Biochemist: The starting design is an antibody Fv directed at a bacterial cupin domain-containing protein.

The Fv: VH: QVQLQQSGPGLVKPSQTLSLTCGISGDAIMRVGDRWNWLRQSPSRGLEWLGRTYYYNRWVNDYAVSMKSRITINPDTSRNQFSLQLNSVTPEDTAVYYCARYNAGDDDDDDDDPGVWGRGTLVTVSS VL: QSVLTQPPSASGTPGQRVTISCSGSSSTIGGNGVNWYQQVPGKPPKLLIYYDGDRPSGVSDRFSGSKSGTSASLAISGLQSEDEADYYCEAFDSSSESKVFGGGTKLTVL

The target: MKNWPIWEKEVSKFDWEYNGNEECLILDGEVTVETDEGNFKIKPGDFVTFKDGLKCVWDVKKNIRKHYNFK

Predicted complex (target, then binder):
């Protein structure tokens, strides 16, 4: 994971549709991911996997930084 | 090391399109984590961010809200470069234009360079 | 009409510590990271500090950044004549979905 690139995103709200799985280690920030199955709060230290085909809304409350890897 | 080489005309007539290109050496434009920016600087408006392009599972473009109606930034992976097109220019678009690489995740070693800027291109918009 | 407000000038003598402030809002510094740039006349800006307080490996540890609430500060310790330059803060503004820069601070080393 330390060799995974870092992605950051500023405070914003945007739609996203996953093409492929994404694994993430959250380093900093605060995000709510809104999905058809509910809203998920993501915080520093979380390891999260987003599955291929997920349609969601990223609601970034504080600038997020994360290690990420697409499979 | 990463170097950026800007090219494009320095004189553009009002109402025409400003076109600039930024060539990249020492890095690949699709390198994960890289953000490829266009900016400009003028005495009257100071430093302004125009927009960026980057690869994150797909190409993503972010444009300054003030520029969205006039701006296009395109990556060109085959030439390892990215371009700026700014439509319908006026004399207020006269500035030094910069391209810049930003990668905040480039911190694995002491020689990281998270920010690299081109030398700048003065573009004058005048009749 | 900069969204980020900096003093237009600052000064110090060699060896002193100087701070440059950057005042923003909840839509800028309050939620987003702050970058600092140094610009010597005739050259492009050079990144000094990113994400509030991180320093590129080629930048002297005399430069440090900090953030409190909606304000940020660049500190330069052990001031040297080559520190004479313009300094800019930068942050993303979520209200305009754009990166914005402060108006710059001209630092004079006396």
């Amino acid at each position: 994971m330390k060799n995974w690139p870092i992605w950051e995103k500023e405070v914003s709200k945007f739609d996203w549709e996953y093409n492929g799985n994404e694994e993430c280690l959250i380093l900093d920030g605060e995000v709510t991911v809104e999905t058809d199955e509910g809203n998920f709060k993501i915080k520093p230290g979380d390891f999260v996997t987003f599955k291929d085909g997920l349609k969601c809304v990223w609601d970034v409350k504080k600038n997020i930084r994360k290690h990420y890897n697409f499979k | 090391q990463v170097q950026l080489q800007q090219s494009g005309p320095g004189l553009v007539k009002p109402s025409q399109t400003l076109s600039l290109t930024c060539g990249i050496s020492g890095d690949a434009i699709m390198r994960v984590g890289d953000r490829w920016n266009w900016l400009r600087q003028s005495p009257s408006r100071g430093l302004e961010w125009l927009g960026r392009t980057y690869y994150y599972n797909r190409w993503v473009n972010d444009y300054a809200v003030s520029m969205k109606s006039r701006i296009t930034i395109n990556p060109d992976t085959s030439r390892n470069q990215f371009s700026l097109q700014l439509n319908s220019v006026t004399p207020e678009d006269t500035a030094v234009y910069y391209c810049a690489r930003y990668n905040a995740g480039d911190d694995d070693d002491d020689d990281d360079d998270p920010g690299v800027w081109g030398r700048g291109t003065l573009v004058t918009v005048s009749s | 009409q900069s969204v980020l407000t900096q003093p237009p000038s600052a000064s110090g003598t060699p060896g002193q510590r100087v701070t440059i402030s950057c005042s923003g809002s909840s839509s800028t510094i309050g939620g987003n990271g702050v970058n600092w740039y140094q610009q010597v006349p005739g050259k492009p800006p050079k990144l000094l500090i990113y994400y509030d307080g991180d320093r590129p490996s080629g930048v002297s540890d005399r430069f440090s950044g900090s953030k409190s609430g909606t304000s940020a500060s660049l500190a330069i310790s052990g001031l040297q004549s080559e520190d004479e330059a313009d300094y800019y803060c930068e942050a993303f503004d979520s209200s305009s979905e754009s990166k914005v820069f402060g108006g710059g601070t001209k630092l004079t080393v006396l």

How does the Fv sit?

Structural biologist: Every structure and binding effect here is computed, not measured. Binder residues carry VH or VL, all others belong to the target, and numbering is sequential along each chain.

In CDR-H2, VH Tyr56 lies against the target's Trp7, Trp16, Tyr68 and Phe70 and hydrogen-bonds to Glu22 and Lys66. VH Asn57 and VH Arg58 border that patch, and VH Arg52 forms a salt bridge with Glu10. CDR-H3 and CDR-L2 meet Arg65, while CDR-L1 reaches Glu10, Val11 and Asn63. This design is the parent until a mutant outperforms it.

Biochemist: What happens with lysine in place of VH Arg52 and glutamate in place of VH Tyr56?

Structural biologist: Predicted binding is far weaker, and the parent stays. The mutant has no reliable pose, so its contacts are unknown. Lysine keeps the charge that pairs with Glu10, whereas glutamate would bring an acid among aromatic rings and near Glu22. That looks unfavorable, though the substitutions are not separated.

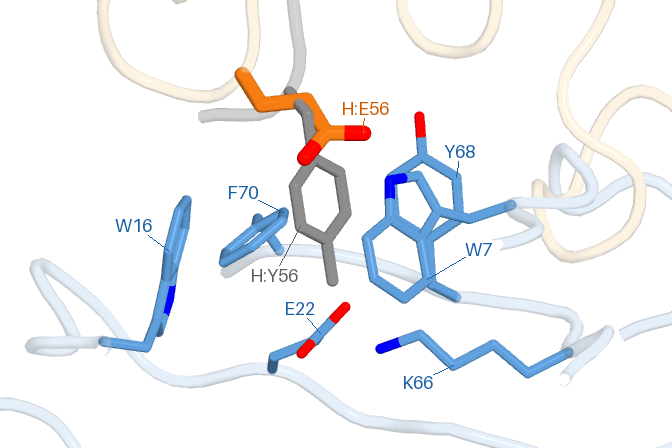
Glutamate in place of VH Tyr56, overlaid on the parent's pose, with the old side chain gray, the new one orange, and target residues including Trp7, Trp16 and Glu22 blue. Throughout, dashed lines are the polar contacts of just the one model drawn; the description keeps to bonds found in a majority of the models.

Biochemist: And serine in place of VH Arg58, with glycine in place of VH Ala104?

Structural biologist: The pair is expected to reduce affinity and is dropped. In the parent, VH Arg58 rests on Trp16 and hydrogen-bonds to the Glu17 backbone, while the VH Ala104 backbone bonds to Arg65. The mutant's placement is uncertain, but serine is probably too short to do arginine's job.

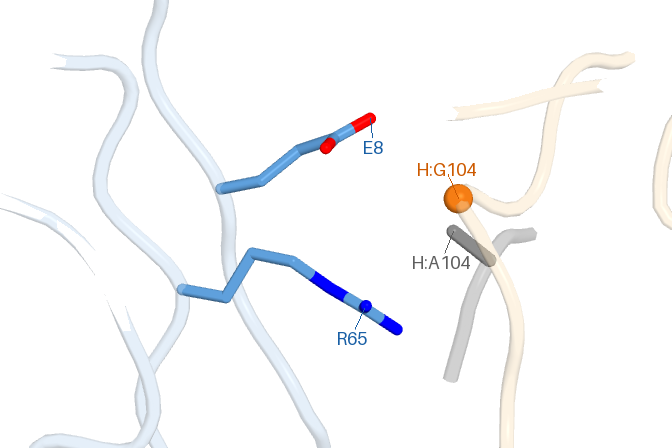
Glycine in place of VH Ala104, with target Glu8 and Arg65.

Biochemist: What about tryptophan in place of VH Tyr56 and aspartate in place of VL Gly33?

Structural biologist: The modelled interface deteriorates sharply, leaving no dependable pose. Tryptophan is aromatic, but bulkier and without tyrosine's hydroxyl for Glu22 and Lys66. Aspartate adds charge where glycine only grazes Asn63, so either could contribute.

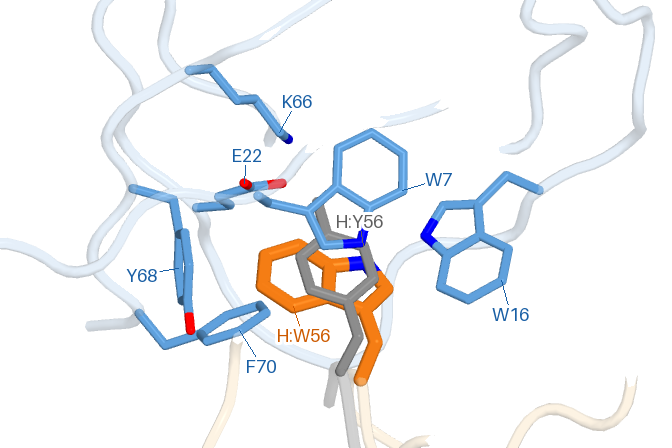
Tryptophan in place of VH Tyr56, with target Trp7, Trp16, Tyr68 and Phe70.

Biochemist: Aspartate in place of VH Ala104, with threonine in place of VL Tyr51?

Structural biologist: Predicted binding is about the same, so the parent stays. VH position 104 loses its backbone bond to Arg65, and threonine gives up tyrosine's contacts with Asp28 and Arg65. Possibly in compensation, VH Asp106 forms a salt bridge with Arg65 and VH Val60 settles against Trp16.

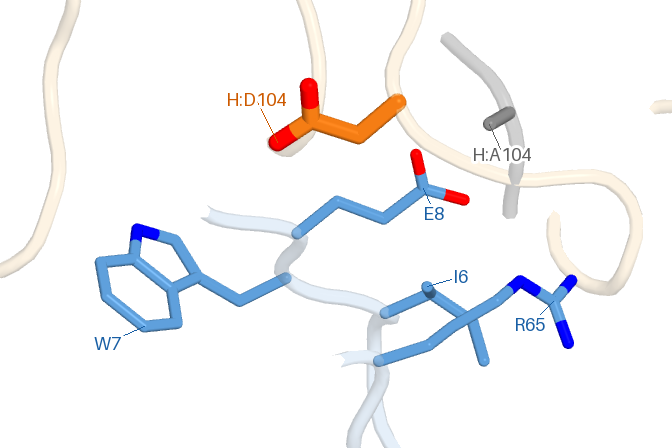
Aspartate in place of VH Ala104, with target Ile6, Trp7, Glu8 and Arg65.

Biochemist: What does isoleucine in place of VH Gly105 do?

Structural biologist: It is predicted to be harmless, with no gain to carry forward. Like glycine, isoleucine only brushes Ile6 and Arg65. The VH Ala104 bond to Arg65 disappears, again without evident cost.

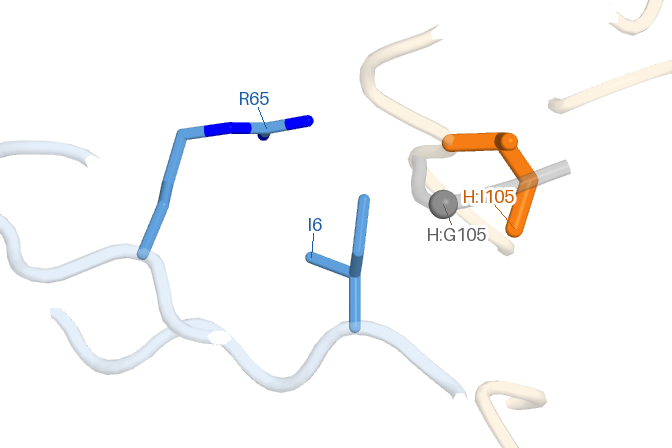
Isoleucine in place of VH Gly105, with target Ile6 and Arg65.

Biochemist: And isoleucine in place of VH Tyr56?

Structural biologist: This is expected to reduce affinity greatly, and here the substitution stands alone. No trustworthy pose emerges. I infer that hydrophobicity is not enough: the site seems to need both a flat ring against its aromatics and a hydroxyl for Glu22 and Lys66.

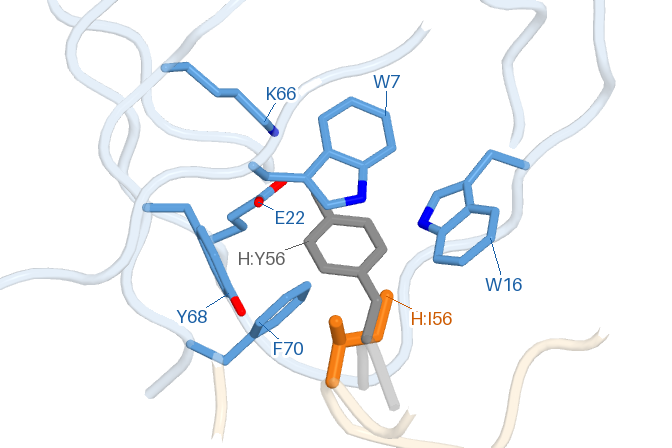
Isoleucine in place of VH Tyr56, overlaid on the parent's pose, with target Trp7, Trp16, Glu22 and Lys66.

Biochemist: How about glycine in place of VH Ala104 and histidine in place of VH Gly105?

Structural biologist: Expected affinity is essentially unchanged, and the parent remains. Glycine keeps the backbone bond to Arg65, which needs no side chain, and histidine leans on Pro5 and Ile6. Since glycine is tolerated here, serine at VH position 58 is the likelier cause of the earlier pair's loss.

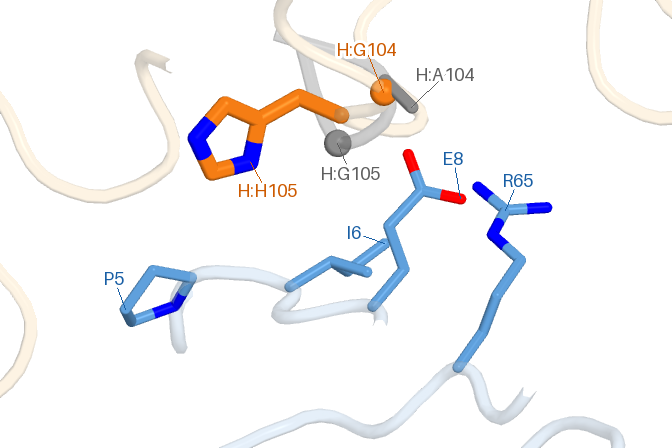
Glycine in place of VH Ala104 and histidine in place of VH Gly105, with target Pro5, Ile6, Glu8 and Arg65.

Biochemist: Methionine in place of VH Asn57, with phenylalanine in place of VH Arg58?

Structural biologist: That is predicted to be very harmful, and the mutant cannot be placed reliably. Besides touching Phe70 and Trp16, the original residues hydrogen-bond to the backbone at Asn19 and Glu17. Nonpolar side chains cannot replace those bonds, which may explain the loss.

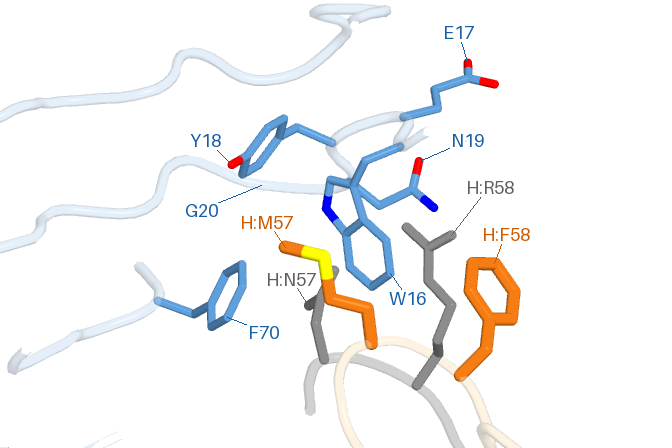
Methionine in place of VH Asn57 and phenylalanine in place of VH Arg58, overlaid on the parent's pose, with target Trp16, Glu17, Asn19 and Phe70.

Biochemist: What of leucine in place of both VH Val32 and VH Tyr56?

Structural biologist: Predicted binding is much weaker, with no settled pose. Disturbing valine's contact with Pro5 could matter, but leucine, like isoleucine, lacks tyrosine's ring and hydroxyl, so I suspect VH position 56.

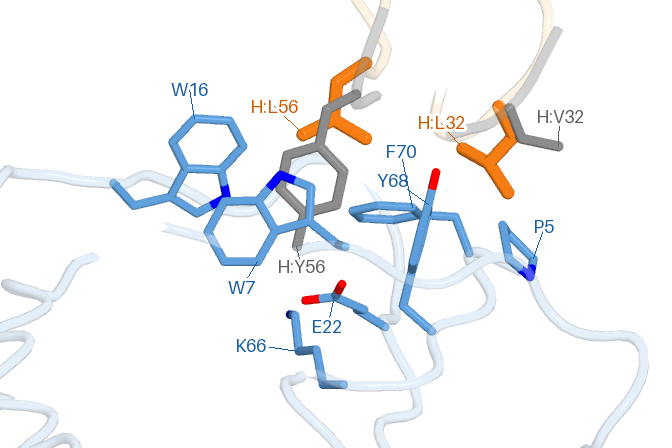
Leucine in place of VH Val32 and VH Tyr56, overlaid on the parent's pose, with target Pro5, Trp7, Trp16 and Tyr68.

Biochemist: And glutamate in place of VH Tyr54, with isoleucine in place of VL Asn32?

Structural biologist: The modelled interface holds about level, so neither is kept. Glutamate hydrogen-bonds to Trp7, which tyrosine hardly reaches. Isoleucine trades asparagine's contacts with Glu10 and Val11 for packing and a backbone bond with Asn63. Elsewhere VH Arg35 gains a salt bridge to Glu10 and VL Tyr51 leaves Asp28, so gains and losses seem to cancel.

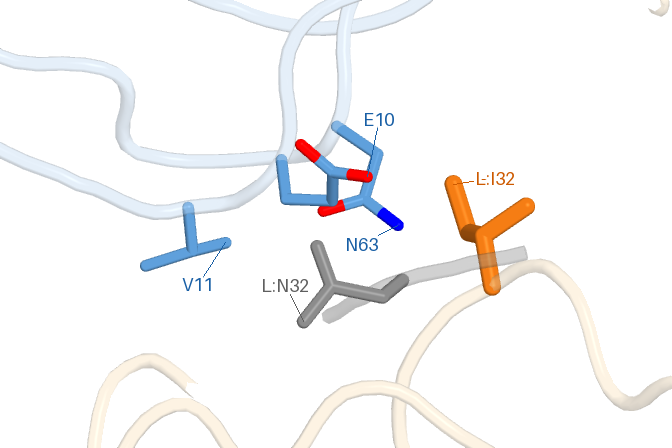
Isoleucine in place of VL Asn32, with target Glu10, Val11 and Asn63.

Biochemist: What about isoleucine in place of VH Gly105 together with valine in place of VL Gly31?

Structural biologist: The pair is expected to enhance affinity and becomes the parent. Isoleucine now packs against Ile6 and Glu8, and valine exchanges glycine's backbone bond to Asn63 for hydrophobic contact with Val11. VL Tyr51 switches its hydrogen bond from Asp28 to Glu8, and VL Glu97 bonds to the Lys13 backbone. Isoleucine alone is neutral, so valine appears to matter, either by itself or through the combination.

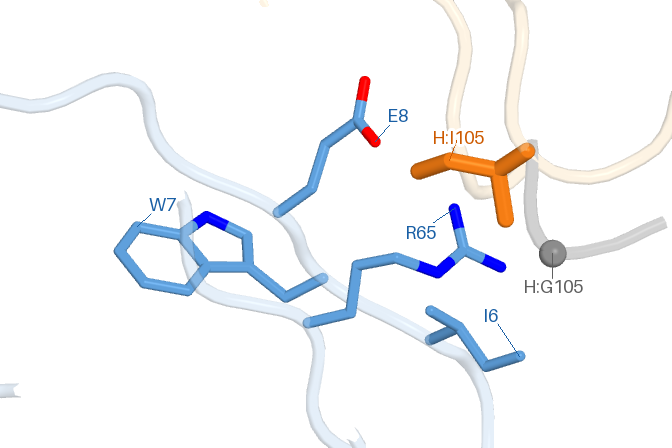
Isoleucine in place of VH Gly105, with target Ile6, Trp7, Glu8 and Arg65.

Biochemist: On that parent, what does glycine in place of VH Val32 do?

Structural biologist: Predicted binding is stronger, and glycine is carried forward. Valine's packing on Pro5 gives way to faint contact with Pro5 and Tyr68, so the local contacts do not explain it. Elsewhere VH Tyr56 adds packing with Glu22 and VL Ser94 bonds to the Val11 backbone, although the new VL bonds to Glu8 and Lys13 go. Perhaps a smaller, more flexible residue lets the Fv seat better.

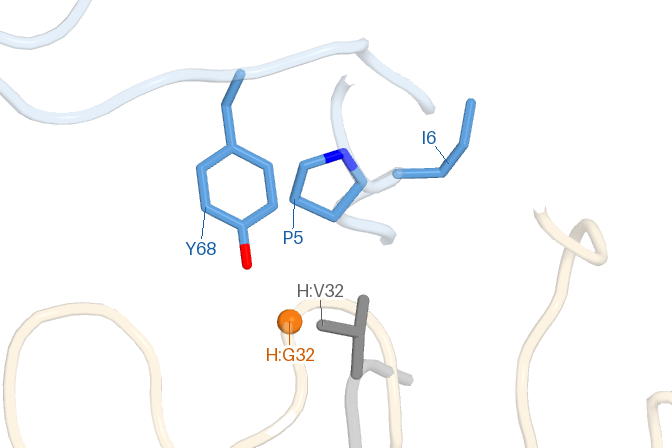
Glycine in place of VH Val32, with target Pro5, Ile6 and Tyr68.

Biochemist: Then glutamine in place of VH Gly32, with phenylalanine in place of VL Tyr51?

Structural biologist: The modelled interface deteriorates, and the parent stays. Glutamine lies against Pro5 and Tyr68 and hydrogen-bonds to the latter. Phenylalanine touches Asp28, Asn63 and Arg65 but cannot make tyrosine's bond to Asp28, and VL Ser94 loses its bond to Val11. Those losses may outweigh the added contact.

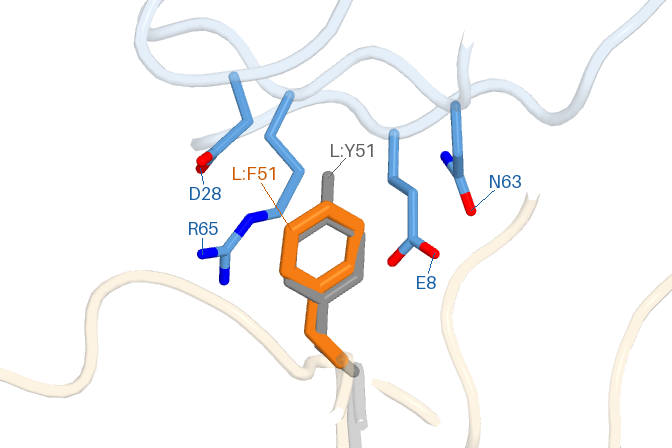
Phenylalanine in place of VL Tyr51, with target Glu8, Asp28, Asn63 and Arg65.

Biochemist: How about isoleucine in place of VH Val60 and leucine in place of VL Gly33?

Structural biologist: Together they are predicted to be helpful, and this mutant becomes the parent. Isoleucine packs against Trp16 and leucine against Asn63, where the old residues only skim the surface. VH Ala104 also meets Ile6, and VL Tyr51 regains its bond to Glu8. The larger side chains plausibly fill gaps, though neither can be credited alone.

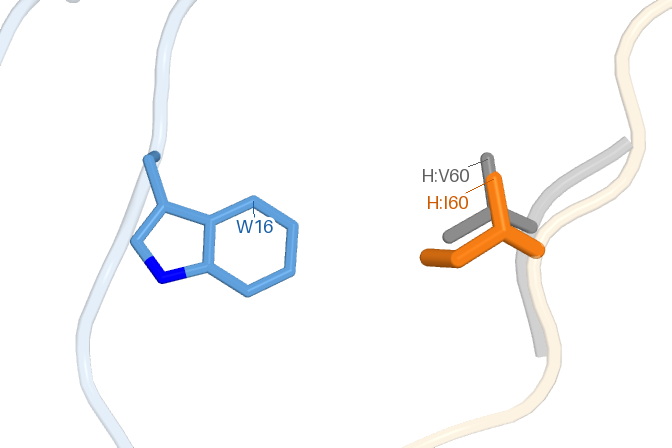
Isoleucine in place of VH Val60, with target Trp16.

Biochemist: Alanine in place of VH Gly32, with methionine in place of VH Tyr55?

Structural biologist: Predicted binding is weaker, so both are dropped. Alanine restores packing on Pro5, and methionine, like tyrosine, scarcely reaches Tyr68. The contacts offer no clear cause, although the result fits a preference for glycine at VH position 32.

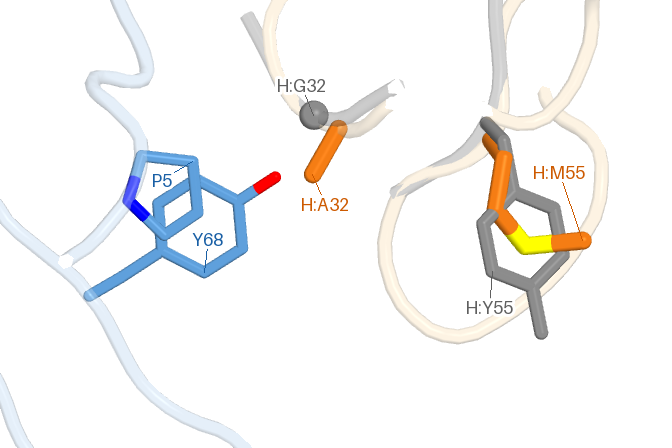
Alanine in place of VH Gly32 and methionine in place of VH Tyr55, with target Pro5 and Tyr68.

Biochemist: And tyrosine in place of VH Arg35?

Structural biologist: It is predicted to be harmless, but is not adopted. Tyrosine keeps the hydrogen bond to the Glu8 backbone, suggesting that arginine's charge is dispensable. VH Ala104 loses its packing on Glu8 without evident penalty.

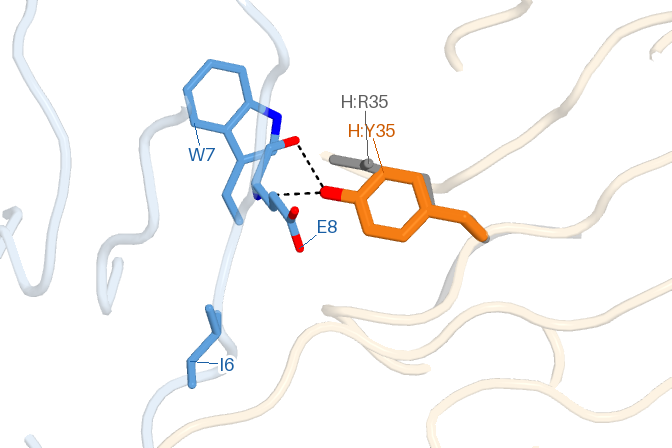
Tyrosine in place of VH Arg35, with target Ile6, Trp7 and Glu8.

Biochemist: What if tyrosine in place of VH Arg35 comes with glutamate in place of VL Gly30?

Structural biologist: Expected affinity again stays about level, and the parent stands. Tyrosine makes the same bond to Glu8, and neither glycine nor glutamate at VL position 30 engages the target steadily.

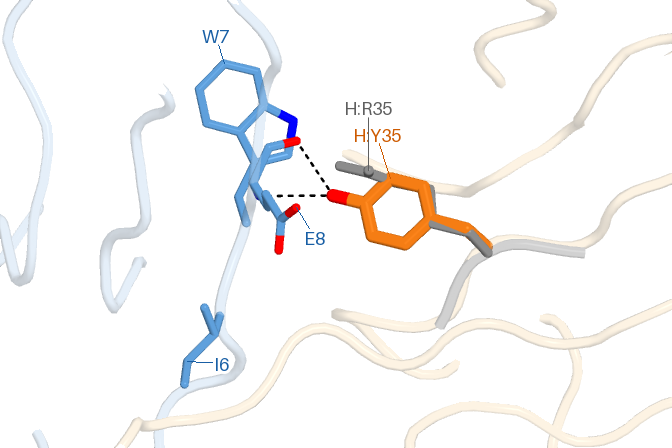
Tyrosine in place of VH Arg35 in the double mutant, with target Ile6, Trp7 and Glu8.

Biochemist: Which design comes out best overall?

Structural biologist: The one with VH Gly32, VH Ile60, VH Ile105, VL Val31 and VL Leu33. Its predicted binding is far stronger than the starting design's, and its interface is modelled with confidence.

Its sequence: VH: QVQLQQSGPGLVKPSQTLSLTCGISGDAIMRGGDRWNWLRQSPSRGLEWLGRTYYYNRWINDYAVSMKSRITINPDTSRNQFSLQLNSVTPEDTAVYYCARYNAIDDDDDDDDPGVWGRGTLVTVSS VL: QSVLTQPPSASGTPGQRVTISCSGSSSTIGVNLVNWYQQVPGKPPKLLIYYDGDRPSGVSDRFSGSKSGTSASLAISGLQSEDEADYYCEAFDSSSESKVFGGGTKLTVL

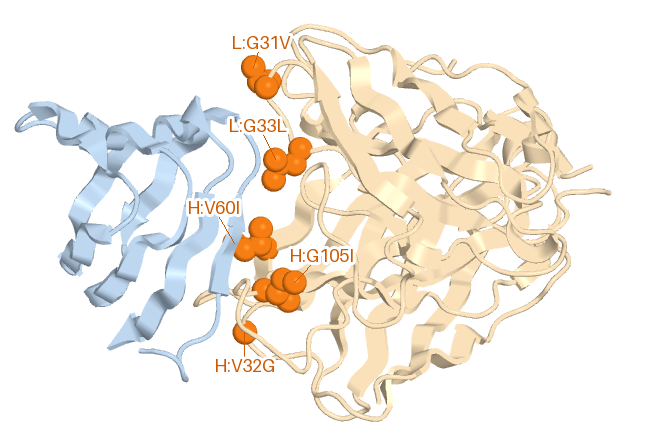
The whole final complex, with the target pale blue, the binder pale orange, and side chains that differ from the start as orange spheres.

Biochemist: So what does this target want from a binder?

Structural biologist: Above all, the predictions favor tyrosine at VH position 56, its ring among Trp7, Trp16, Tyr68 and Phe70 and its hydroxyl available to Glu22 and Lys66. They favor keeping polar VH Asn57 and VH Arg58 beside it, and VH Arg52 retains its salt bridge with Glu10. At VH position 35, either arginine or tyrosine can bond to the Glu8 backbone.

Around that core, they favor glycine at VH position 32 and aliphatic side chains introduced in pairs: VH Ile105 with VL Val31, and VH Ile60 with VL Leu33. In the final model, VL Val31, VH Ile60 and VL Leu33 cover Val11, Trp16 and Asn63 respectively, while VH Ile105 bonds to Arg65 through its backbone.

They argue against replacing VH Tyr56 or making both VH Asn57 and VH Arg58 nonpolar. More tentatively, since the evidence comes from pairs, they discourage shortening VH Arg58 or restoring a side chain at VH position 32, even one that adds contact.